# Building a binder for a QueD-family protein

The target is a 6-pyruvoyl tetrahydropterin synthase/QueD family protein.

Target sequence: MKKYIEVKLDIEGLHHWPDCNLPHVDYLAHLHRHTFVINCRAEVSHGDRDIEFIDFKHKIKQYVAKTWYDPAYGCCNFGAMSCEMIAEDLFNYFGLCRCSVSEDGEFFGIIEA

Starting nanobody, numbered sequentially from its first residue: QVQLQESGGGLEQAGDSLRLSCAASGLTDDNYAIGWFRQAPGKEREFVAYIRWSLGTTYYTNSVKGRFTISRDNAKNTVYLQMNSLKPEDTAVYYCARKGLGLPPDEEEEYDYWGQGTQVTVSS

Co-folded model of the target and the binder:
Amino acid sequence: MKKYIEVKLDIEGLHHWPDCNLPHVDYLAHLHRHTFVINCRAEVSHGDRDIEFIDFKHKIKQYVAKTWYDPAYGCCNFGAMSCEMIAEDLFNYFGLCRCSVSEDGEFFGIIEA
Amino acid sequence: QVQLQESGGGLEQAGDSLRLSCAASGLTDDNYAIGWFRQAPGKEREFVAYIRWSLGTTYYTNSVKGRFTISRDNAKNTVYLQMNSLKPEDTAVYYCARKGLGLPPDEEEEYDYWGQGTQVTVSS
């Protein structure tokens, strides 16, 4: 029987799509704000008393802030990264089995082992 | 009981190569990662590289990127650290260690099993 833990973070952030060439949505080429919903899943073993939900979530929050927080904007700035690029970064760094990143809970980038 | 044993350390000249081995036993599943740390005299132990066992995904500290390669041999339950273009600054005792997934690779307190270490000395 495999066991998992999963944590969810809601992160206020900015991003843009600098290569956007769709005239109807050309504002996407400039920085705009979203609530990024991040779900991180890790596999755990049967004797796993060393991993705690609060510590797992705290470590992810620290990494997200260290990597992307921008004091000029008072929120995270993901630059030109897509949701799946953000998810892949977290997936690799934390050794996750699944990571999803969403803009406002509506569109998801997903990395799964 | 998870047990880790490093080997392959020695004295090398700057610019040379050396391969370290970490033999693992007592591992009951694939849900772990193996990391290499090193400790130079008078310094705190620092992260070098890590590999996720099942996926083979790797992560390196910046000072060794492009010079060191971590790999695994599933049949031998062994992780290797290939160290190329050695520098005197690479002189340290090298330790392999095991951690579960879901925690930062570069925080030594997240590793629950440690080898005894192997000495690497690089002269100029």
């Amino acid at each position: 029987m495999k066991k998992y833990i999963e944590v969810k973070l809601d992160i206020e952030g900015l991003h843009h799509w600098p290569d956007c060439n769709l005239p109807h949505v050309d504002y996407l080429a400039h920085l705009h704000r979203h609530t990024f919903v991040i779900n991180c899943r890790a596999e755990v073993s049967h004797g796993d008393r060393d991993i705690e939900f609060i510590d797992f979530k705290h470590k992810i929050k620290q990494y997200v802030a260290k990597t992307w927080y921008d004091p000029a904007y008072g929120c995270c700035n993901f630059g030109a990264m897509s949701c799946e690029m953000i998810a892949e970064d977290l997936f690799n760094y934390f050794g996750l089995c699944r990571c999803s990143v969403s803009e406002d809970g509506e569109f998801f980038g997903i990395i799964e082992a | 009981q998870v047990q880790l044993q490093e080997s392959g350390g020695g004295l090398e000249q700057a610019g040379d190569s050396l391969r370290l081995s970490c033999a693992a036993s007592g591992l009951t599943d694939d849900n772990y990662a193996i990391g290499w740390f090193r400790q130079a005299p008078g310094k705190e132990r620092e992260f070098v590289a890590y590999i996720r066992w099942s996926l083979g995904t790797t992560y390196y500290t910046n000072s060794v990127k492009g010079r060191f390669t971590i790999s695994r041999d599933n049949a031998k339950n062994t992780v290797y650290l290939q160290m190329n273009s050695l520098k005197p600054e690479d002189t340290a005792v090298y330790y392999c260690a095991r951690k579960g997934l879901g925690l930062p690779p570069d925080e030594e307190e997240e590793y629950d099993y440690w080898g005894q270490g192997t000495q690497v000395t690089v002269s100029s």

No measured affinities stand behind this talk; the structures and the verdicts on binding are all computed predictions.

## Mutant 1: T57->Q / K99->L

We begin with two substitutions. T57, in the binder's CDR2, only grazes the target's N92. K99, in CDR3, has no steady contact.

The pair is predicted to bind better than the starting design, so both substitutions enter the baseline. Q57 now hydrogen-bonds through its side chain to the backbone of target residues F91 and L96, and lies against F91 and G95. L99 still touches nothing steadily. Nearby, binder Y50 adds backbone hydrogen bonds at Y93 and G95 to the one it had at N92, while R52 loses its bond to L96. A plausible reason is that glutamine's longer, polar side chain reaches backbone that threonine cannot, though the two substitutions are not separated.

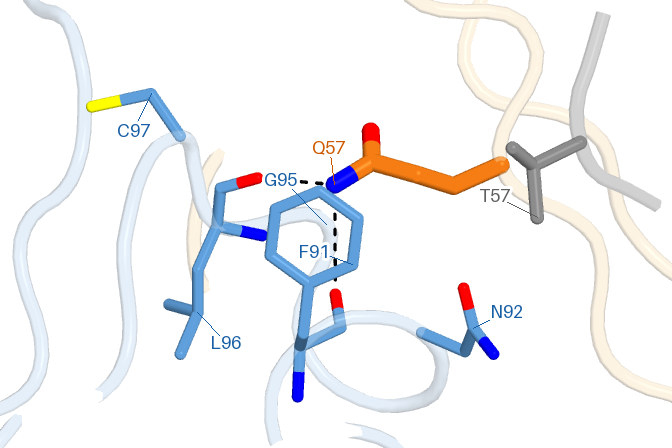
Close-up of T57->Q near target residues F91, N92, G95, L96 and C97, with the old side chain gray, the new one orange and the target blue. Here and below, any dashes link polar atoms that lie close in one sampled model; the text goes by what most predictions agree on, which may be fewer bonds.

## Mutant 2: Y50->W

Here is a single substitution in CDR2. In the baseline, the side chain of Y50 hydrogen-bonds to the backbone of N92, Y93 and G95, where a target helix runs into a loop.

The mutant is predicted to bind worse, and the baseline keeps Y50. W50 rests against G95 but makes none of the three hydrogen bonds. R52 regains its bond to the L96 backbone, which evidently does not compensate. The likely reason is that tryptophan keeps an aromatic ring but lacks tyrosine's hydroxyl.

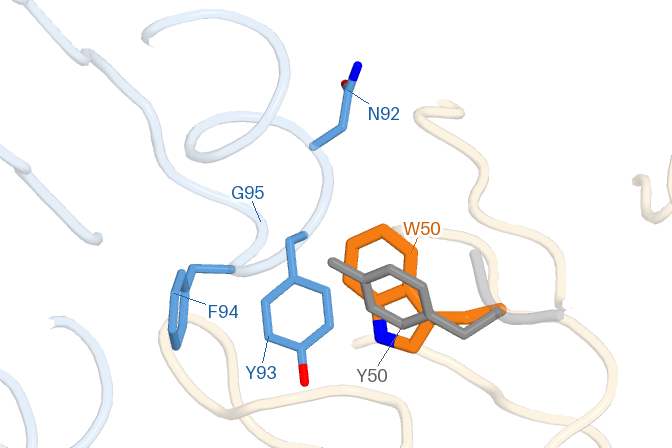
Close-up of Y50->W near target residues N92, Y93, F94 and G95.

## Mutant 3: R52->L / Y59->S

Both positions are in CDR2. R52 lightly touches G95 of the target. Y59 does more: it lies against Y93 and hydrogen-bonds to Y63, both on target helices.

Together, the substitutions are predicted to be very harmful, and neither is kept. The model finds no placement it trusts, so there are no new contacts to read. Serine has no aromatic ring to set against Y93, which may contribute, but the pair does not tell us which change matters.

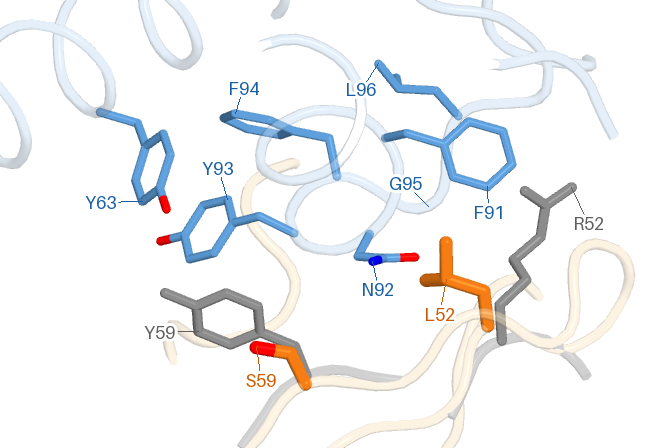
Close-up of R52->L / Y59->S laid onto the earlier design's pose, with target residues Y63, F91, N92, Y93, F94, G95 and L96.

## Mutant 4: R52->N

Now position 52 changes alone. The baseline R52 has just that light touch on G95.

The substitution is predicted to be harmless, with no real gain, so the baseline stays with R52. N52 touches G95 just as lightly. Elsewhere, binder N31 loses a hydrogen bond to S45, and G102 gains a backbone-to-backbone one with F94. With so little contact before or after, a small effect is what we might expect.

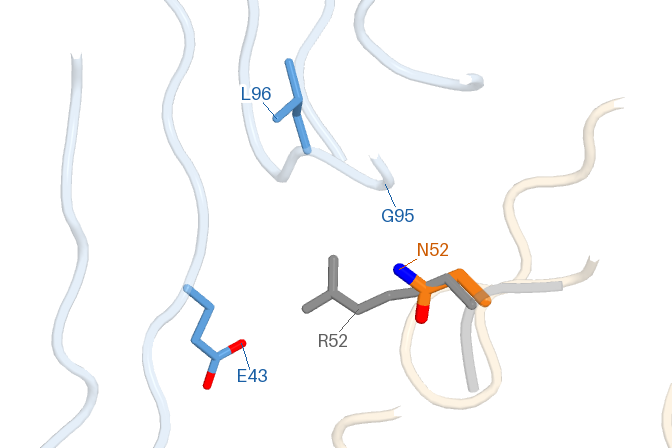
Close-up of R52->N near target residues E43, G95 and L96.

## Mutant 5: N31->D / L55->M / G102->D / L103->N

This mutant spans all three CDRs. N31, in CDR1, hydrogen-bonds to S45. L55, in CDR2, sits against C97 and A113. In CDR3, G102 brushes F56 and F94, while L103 lies along K59.

The combination is predicted to bind far worse, and the baseline is unchanged. Again the model settles on no reliable pose. Swapping L103 for polar asparagine gives up a greasy contact, but with four changes at once the blame cannot be assigned.

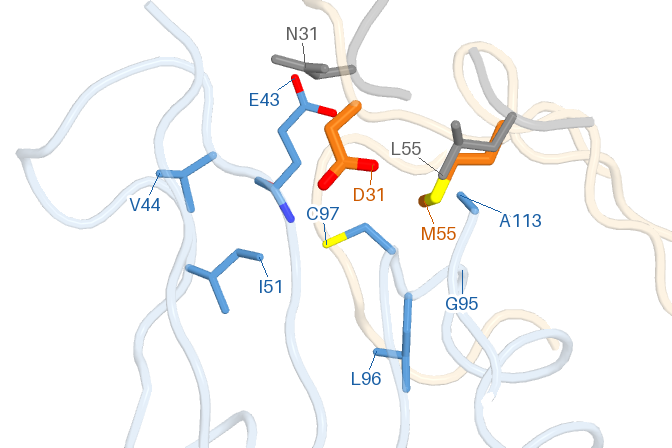
Close-up of N31->D and L55->M laid onto the earlier design's pose, with target residues E43, V44, I51, G95, L96, C97 and A113.

## Mutant 6: D29->S / G102->N

D29, in CDR1, brushes S45. G102, in CDR3, has its light contact with F56 and F94.

This mutant is predicted to bind better, and both substitutions join the baseline. S29 has no steady contact. N102 rests against F56, and its side chain hydrogen-bonds to the backbone of F94 and G95. N31 loses its bond to S45, so that bond does not seem essential. The likely gain is at 102, where a neutral polar side chain replaces glycine, which has none to offer, but D29->S is not tested alone.

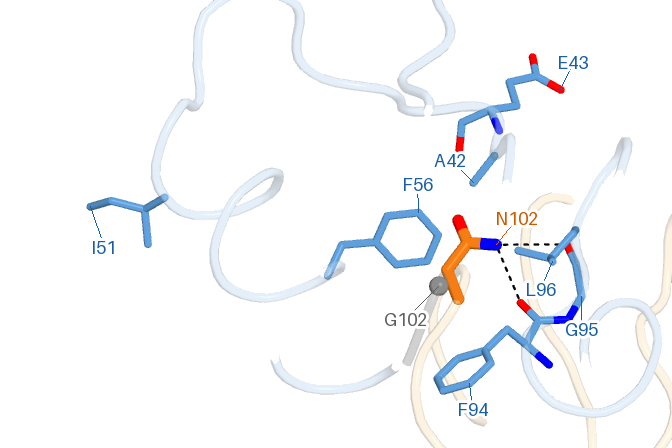
Close-up of G102->N near target residues A42, E43, I51, F56, F94, G95 and L96.

## Mutant 7: L55->V / Q57->M / T58->N / D106->I

Three of these are in CDR2. L55 sits against C97 and A113, Q57 holds the backbone of F91 and L96, and T58 just reaches N92. In CDR3, D106 forms a salt bridge with K66, hydrogen-bonds to Y93 and lies against it.

The prediction is much worse binding, and nothing is carried forward. No confident placement emerges. Isoleucine cannot replace D106's negative charge beside K66, which is one plausible cost among four changes.

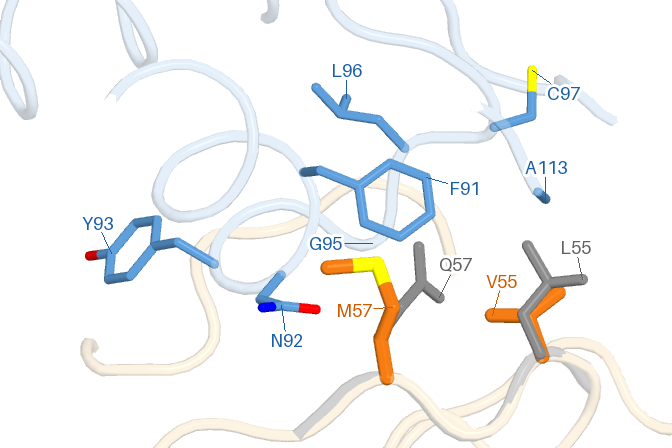
Close-up of L55->V and Q57->M laid onto the earlier design's pose, with target residues F91, N92, Y93, G95, L96, C97 and A113.

## Mutant 8: Y50->H / N102->K

Both old residues hydrogen-bond to target backbone: Y50 at N92, Y93 and G95, and N102 at F94 and G95. N102 also rests against F56.

The pair is predicted to be very harmful, and the baseline holds. H50 only skims N92 and Y93, and K102 finds no steady partner. L103 also lets go of K59, although R52 picks up a bond to the Y93 backbone. Losing both sets of backbone hydrogen bonds probably explains much of the drop, without telling us which loss weighs more.

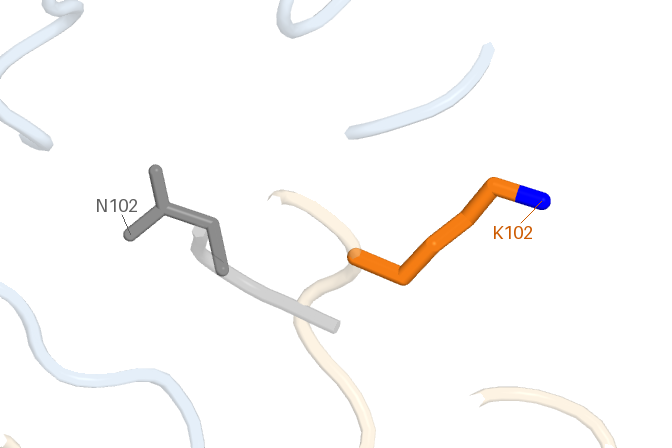
Close-up of N102->K with the old binder laid onto the new pose, where no target residue is close enough to be drawn.

## Mutant 9: Y50->L / P105->Y

Y50 is the residue with three backbone hydrogen bonds. P105, in CDR3, sits against the target's Y93.

This one is predicted to bind far worse, so both original residues stay. The pose is not resolved with any confidence. Leucine cannot make Y50's side-chain hydrogen bonds, a likely part of the problem, while the role of tyrosine at 105 remains open.

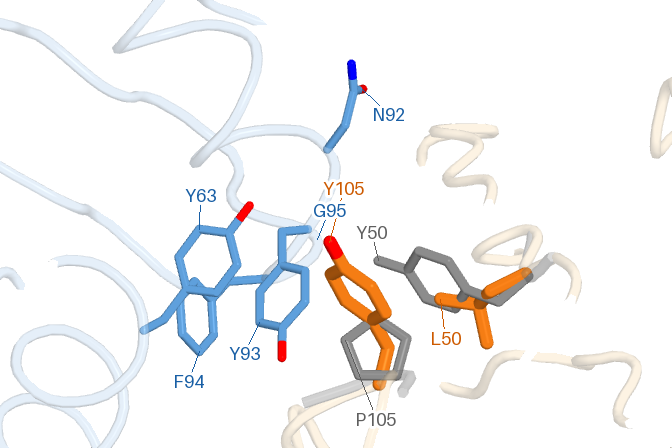
Close-up of Y50->L / P105->Y laid onto the earlier design's pose, with target residues Y63, N92, Y93, F94 and G95.

## Mutant 10: R52->N

We have met this substitution before, but the baseline now carries S29 and N102. R52 still just grazes G95.

This time the mutant is predicted to bind better, and N52 enters the baseline. Its contact with G95 is as slight as arginine's, and no other contact changes. The contacts do not explain the gain, nor why the same substitution was merely harmless earlier.

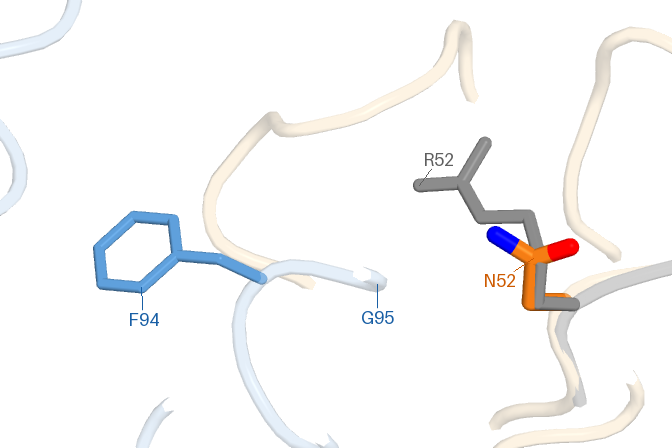
Close-up of R52->N near target residues F94 and G95.

## Mutant 11: Y50->L / L55->N / Q57->N / P105->H

Four contact residues change here. Y50 and Q57 hydrogen-bond to target backbone, L55 sits against C97, and P105 against Y93.

The group is predicted to bind far worse, and none of it is kept. There is no trustworthy pose to interpret. Asparagine at 55 puts a polar group where a greasy one sat, and leucine at 50 does the reverse; either could hurt, and the test cannot separate them.

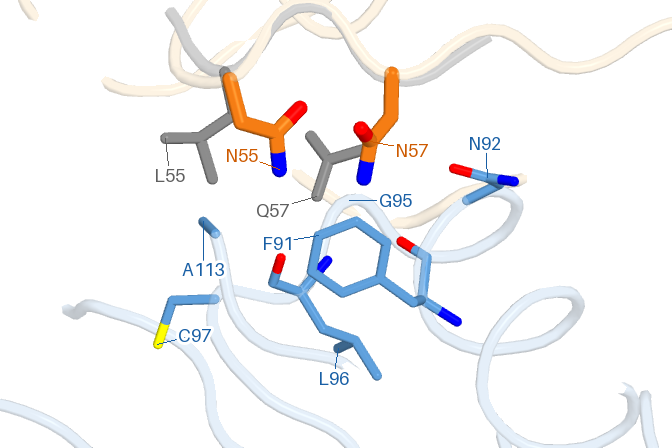
Close-up of L55->N and Q57->N laid onto the earlier design's pose, with target residues F91, N92, G95, L96, C97 and A113.

## Mutant 12: Y50->L / L55->V / N102->D / P104->F

Y50 and N102 again supply backbone hydrogen bonds, and L55 sits against C97. P104, in CDR3, lies over K59 and Y93.

The mutant is predicted to bind much worse, and the baseline stands. This time there is a pose to look at, and the binder has shifted. D102 makes a salt bridge with the target's R49, and F104 covers K59, Q62 and Y93. But L50 and V55 keep only faint contacts, and binder E110 loses its salt bridge with K59. The new contacts apparently do not repay the old ones, though we cannot apportion the loss.

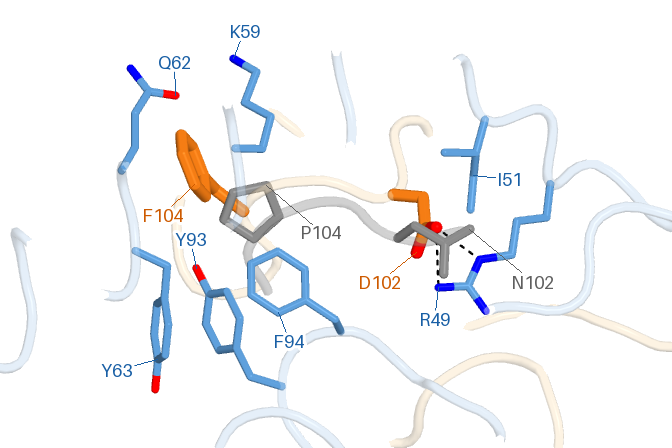
Close-up of N102->D / P104->F with the old binder laid onto the new pose, with target residues R49, I51, K59, Q62, Y63, Y93 and F94.

## Mutant 13: D30->N / W53->M / Y59->F / G100->R

D30 in CDR1, W53 in CDR2 and G100 in CDR3 have no steady target contact. Y59 lies against Y93 and hydrogen-bonds to Y63.

The four together are predicted to bind better, and all of them join the baseline. N30 and M53 remain without contacts. F59 gives up the bond to Y63 but stays against Y93, and R100 forms a salt bridge with E52 on a target helix. That pairing of opposite charges is the most visible gain, though no substitution is tested by itself.

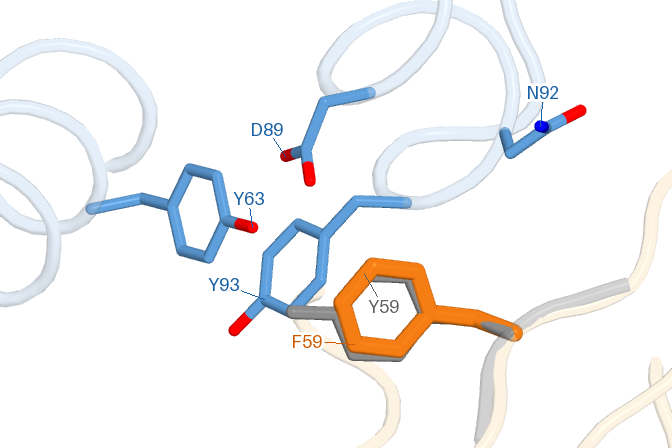
Close-up of Y59->F near target residues Y63, D89, N92 and Y93.

## Mutant 14: L55->F / L103->M / P104->R / D106->T

L55 sits against C97 and A113, L103 against K59, and P104 against K59 and Y93. D106 has its salt bridge with K66 and its hydrogen bond to Y93.

This combination is predicted to be very harmful, and the baseline does not move. No pose is reliable enough to read. Two changes run against the target's charge: R104 brings a positive group near K59, and T106 removes the negative one facing K66. That is a reasonable suspicion, not an isolated cause.

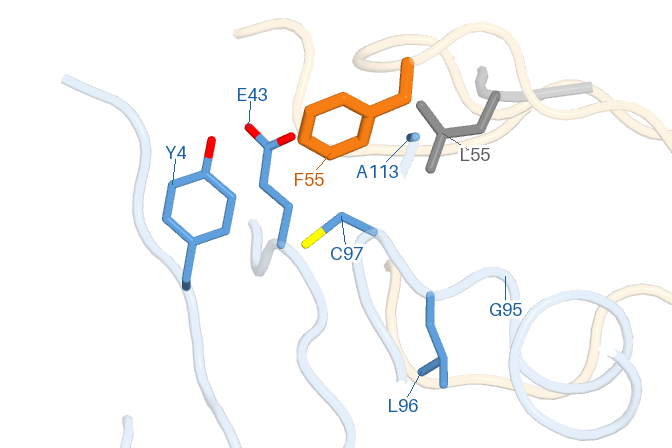
Close-up of L55->F near target residues Y4, E43, G95, L96, C97 and A113.

## Mutant 15: L103->N / P105->I

Two CDR3 residues change. L103 rests on K59, and P105 on Y93.

The pair is predicted to bind far worse, so leucine and proline remain. Locally, the contacts look respectable: N103 hydrogen-bonds to K59, and I105 still sits against Y93. The telling change is elsewhere, because Y50 loses all three of its backbone hydrogen bonds. That loss probably matters, but the contacts do not show which substitution causes it.

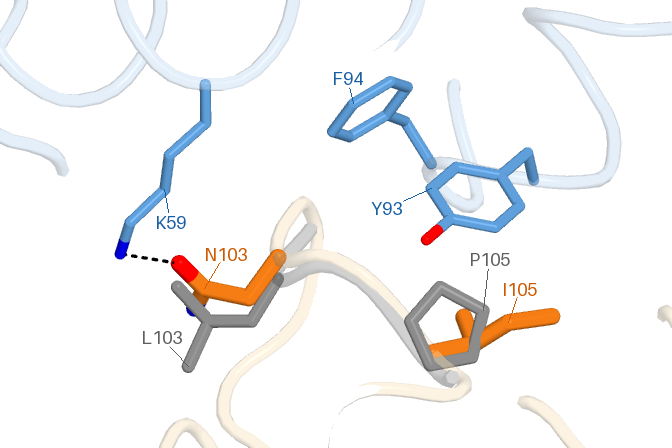
Close-up of L103->N / P105->I near target residues K59, Y93 and F94.

## Mutant 16: Y50->N / D106->Y

Y50 holds the backbone of N92, Y93 and G95. D106 pairs with K66 and hydrogen-bonds to Y93.

The mutant is predicted to bind much worse, and neither change is adopted. The model offers no dependable pose. Asparagine is polar but much smaller than tyrosine, and tyrosine at 106 lacks aspartate's charge; both may contribute.

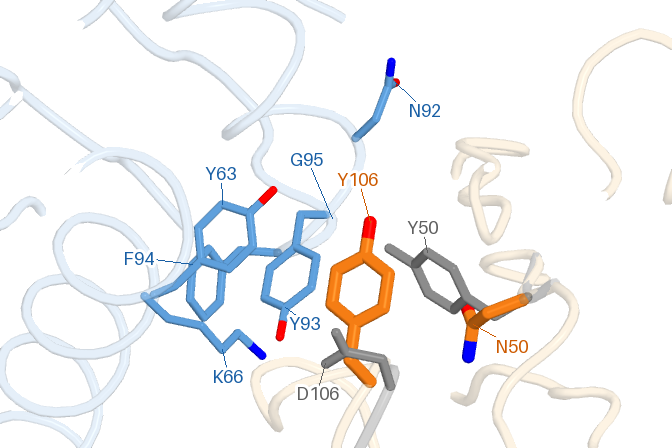
Close-up of Y50->N / D106->Y laid onto the earlier design's pose, with target residues Y63, K66, N92, Y93, F94 and G95.

## Mutant 17: N52->L / Q57->N

Both are in CDR2. N52 grazes G95, while Q57 hydrogen-bonds to the backbone of F91 and L96 and nestles against F91, N92 and G95.

The pair is predicted to be harmless, neither clearly better nor worse, and the baseline is retained. L52 settles more firmly on G95, and N57 keeps every contact Q57 had. Asparagine carries the same amide group as glutamine, which likely explains why those contacts survive.

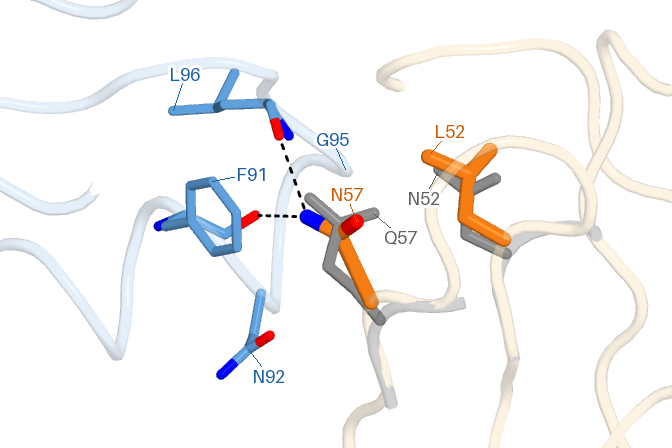
Close-up of N52->L / Q57->N near target residues F91, N92, G95 and L96.

## The best design

The overall best is mutant 13, with the substitutions accumulated from mutants 1, 6 and 10. It is predicted to bind far better than the starting design.

Best design: QVQLQESGGGLEQAGDSLRLSCAASGLTSNNYAIGWFRQAPGKEREFVAYINMSLGQTFYTNSVKGRFTISRDNAKNTVYLQMNSLKPEDTAVYYCARLRLNLPPDEEEEYDYWGQGTQVTVSS

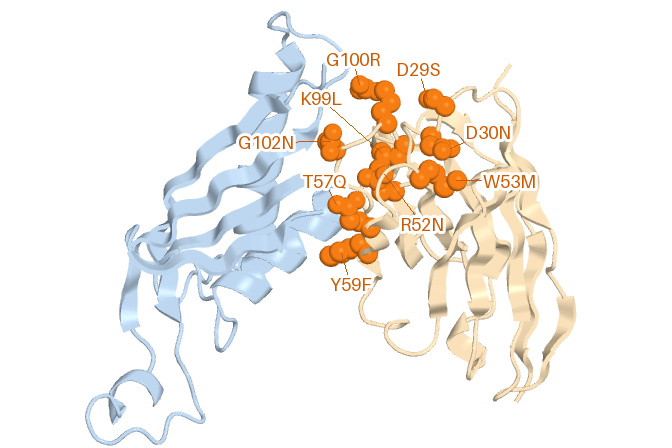
The whole final complex, with the target pale blue, the binder pale orange, and the side chains that differ from the start as orange spheres.

## What this target wants from a binder

The predictions favor a binder that hydrogen-bonds to exposed backbone from F91 to L96 while placing negative charge beside K59 and K66.

Y50 is the clearest case. Tryptophan alone is predicted to be harmful, and histidine, leucine and asparagine appear only in mutants that fare far worse. Keep the tyrosine, with its ring and hydroxyl together. At 57, favor an amide: glutamine works, and asparagine keeps its contacts in a harmless pair, though it also appears in one poor group. At 102, neutral asparagine looks best; lysine and aspartate occur only in poor combinations.

Position 59 seems to want an aromatic ring against Y93, and phenylalanine suggests the hydroxyl is dispensable. Leave L55, L103, P104 and P105 alone for now: every mutant that changes them is predicted to bind far worse, but always in company, so their individual weight is uncertain.

For charge, D106 faces K66, E107 also pairs with K66, and E110 pairs with K59. Every replacement of D106 sits in a poor group, while the two glutamates are untested. R100 opposite E52 is a promising addition, not an isolated one. Position 52 is more forgiving: asparagine ranges from harmless to helpful, and leucine's record depends on its partners.

Above all, the predictions advise against trading away the Y50 hydrogen bonds or the negative charge near the lysines for new contacts elsewhere.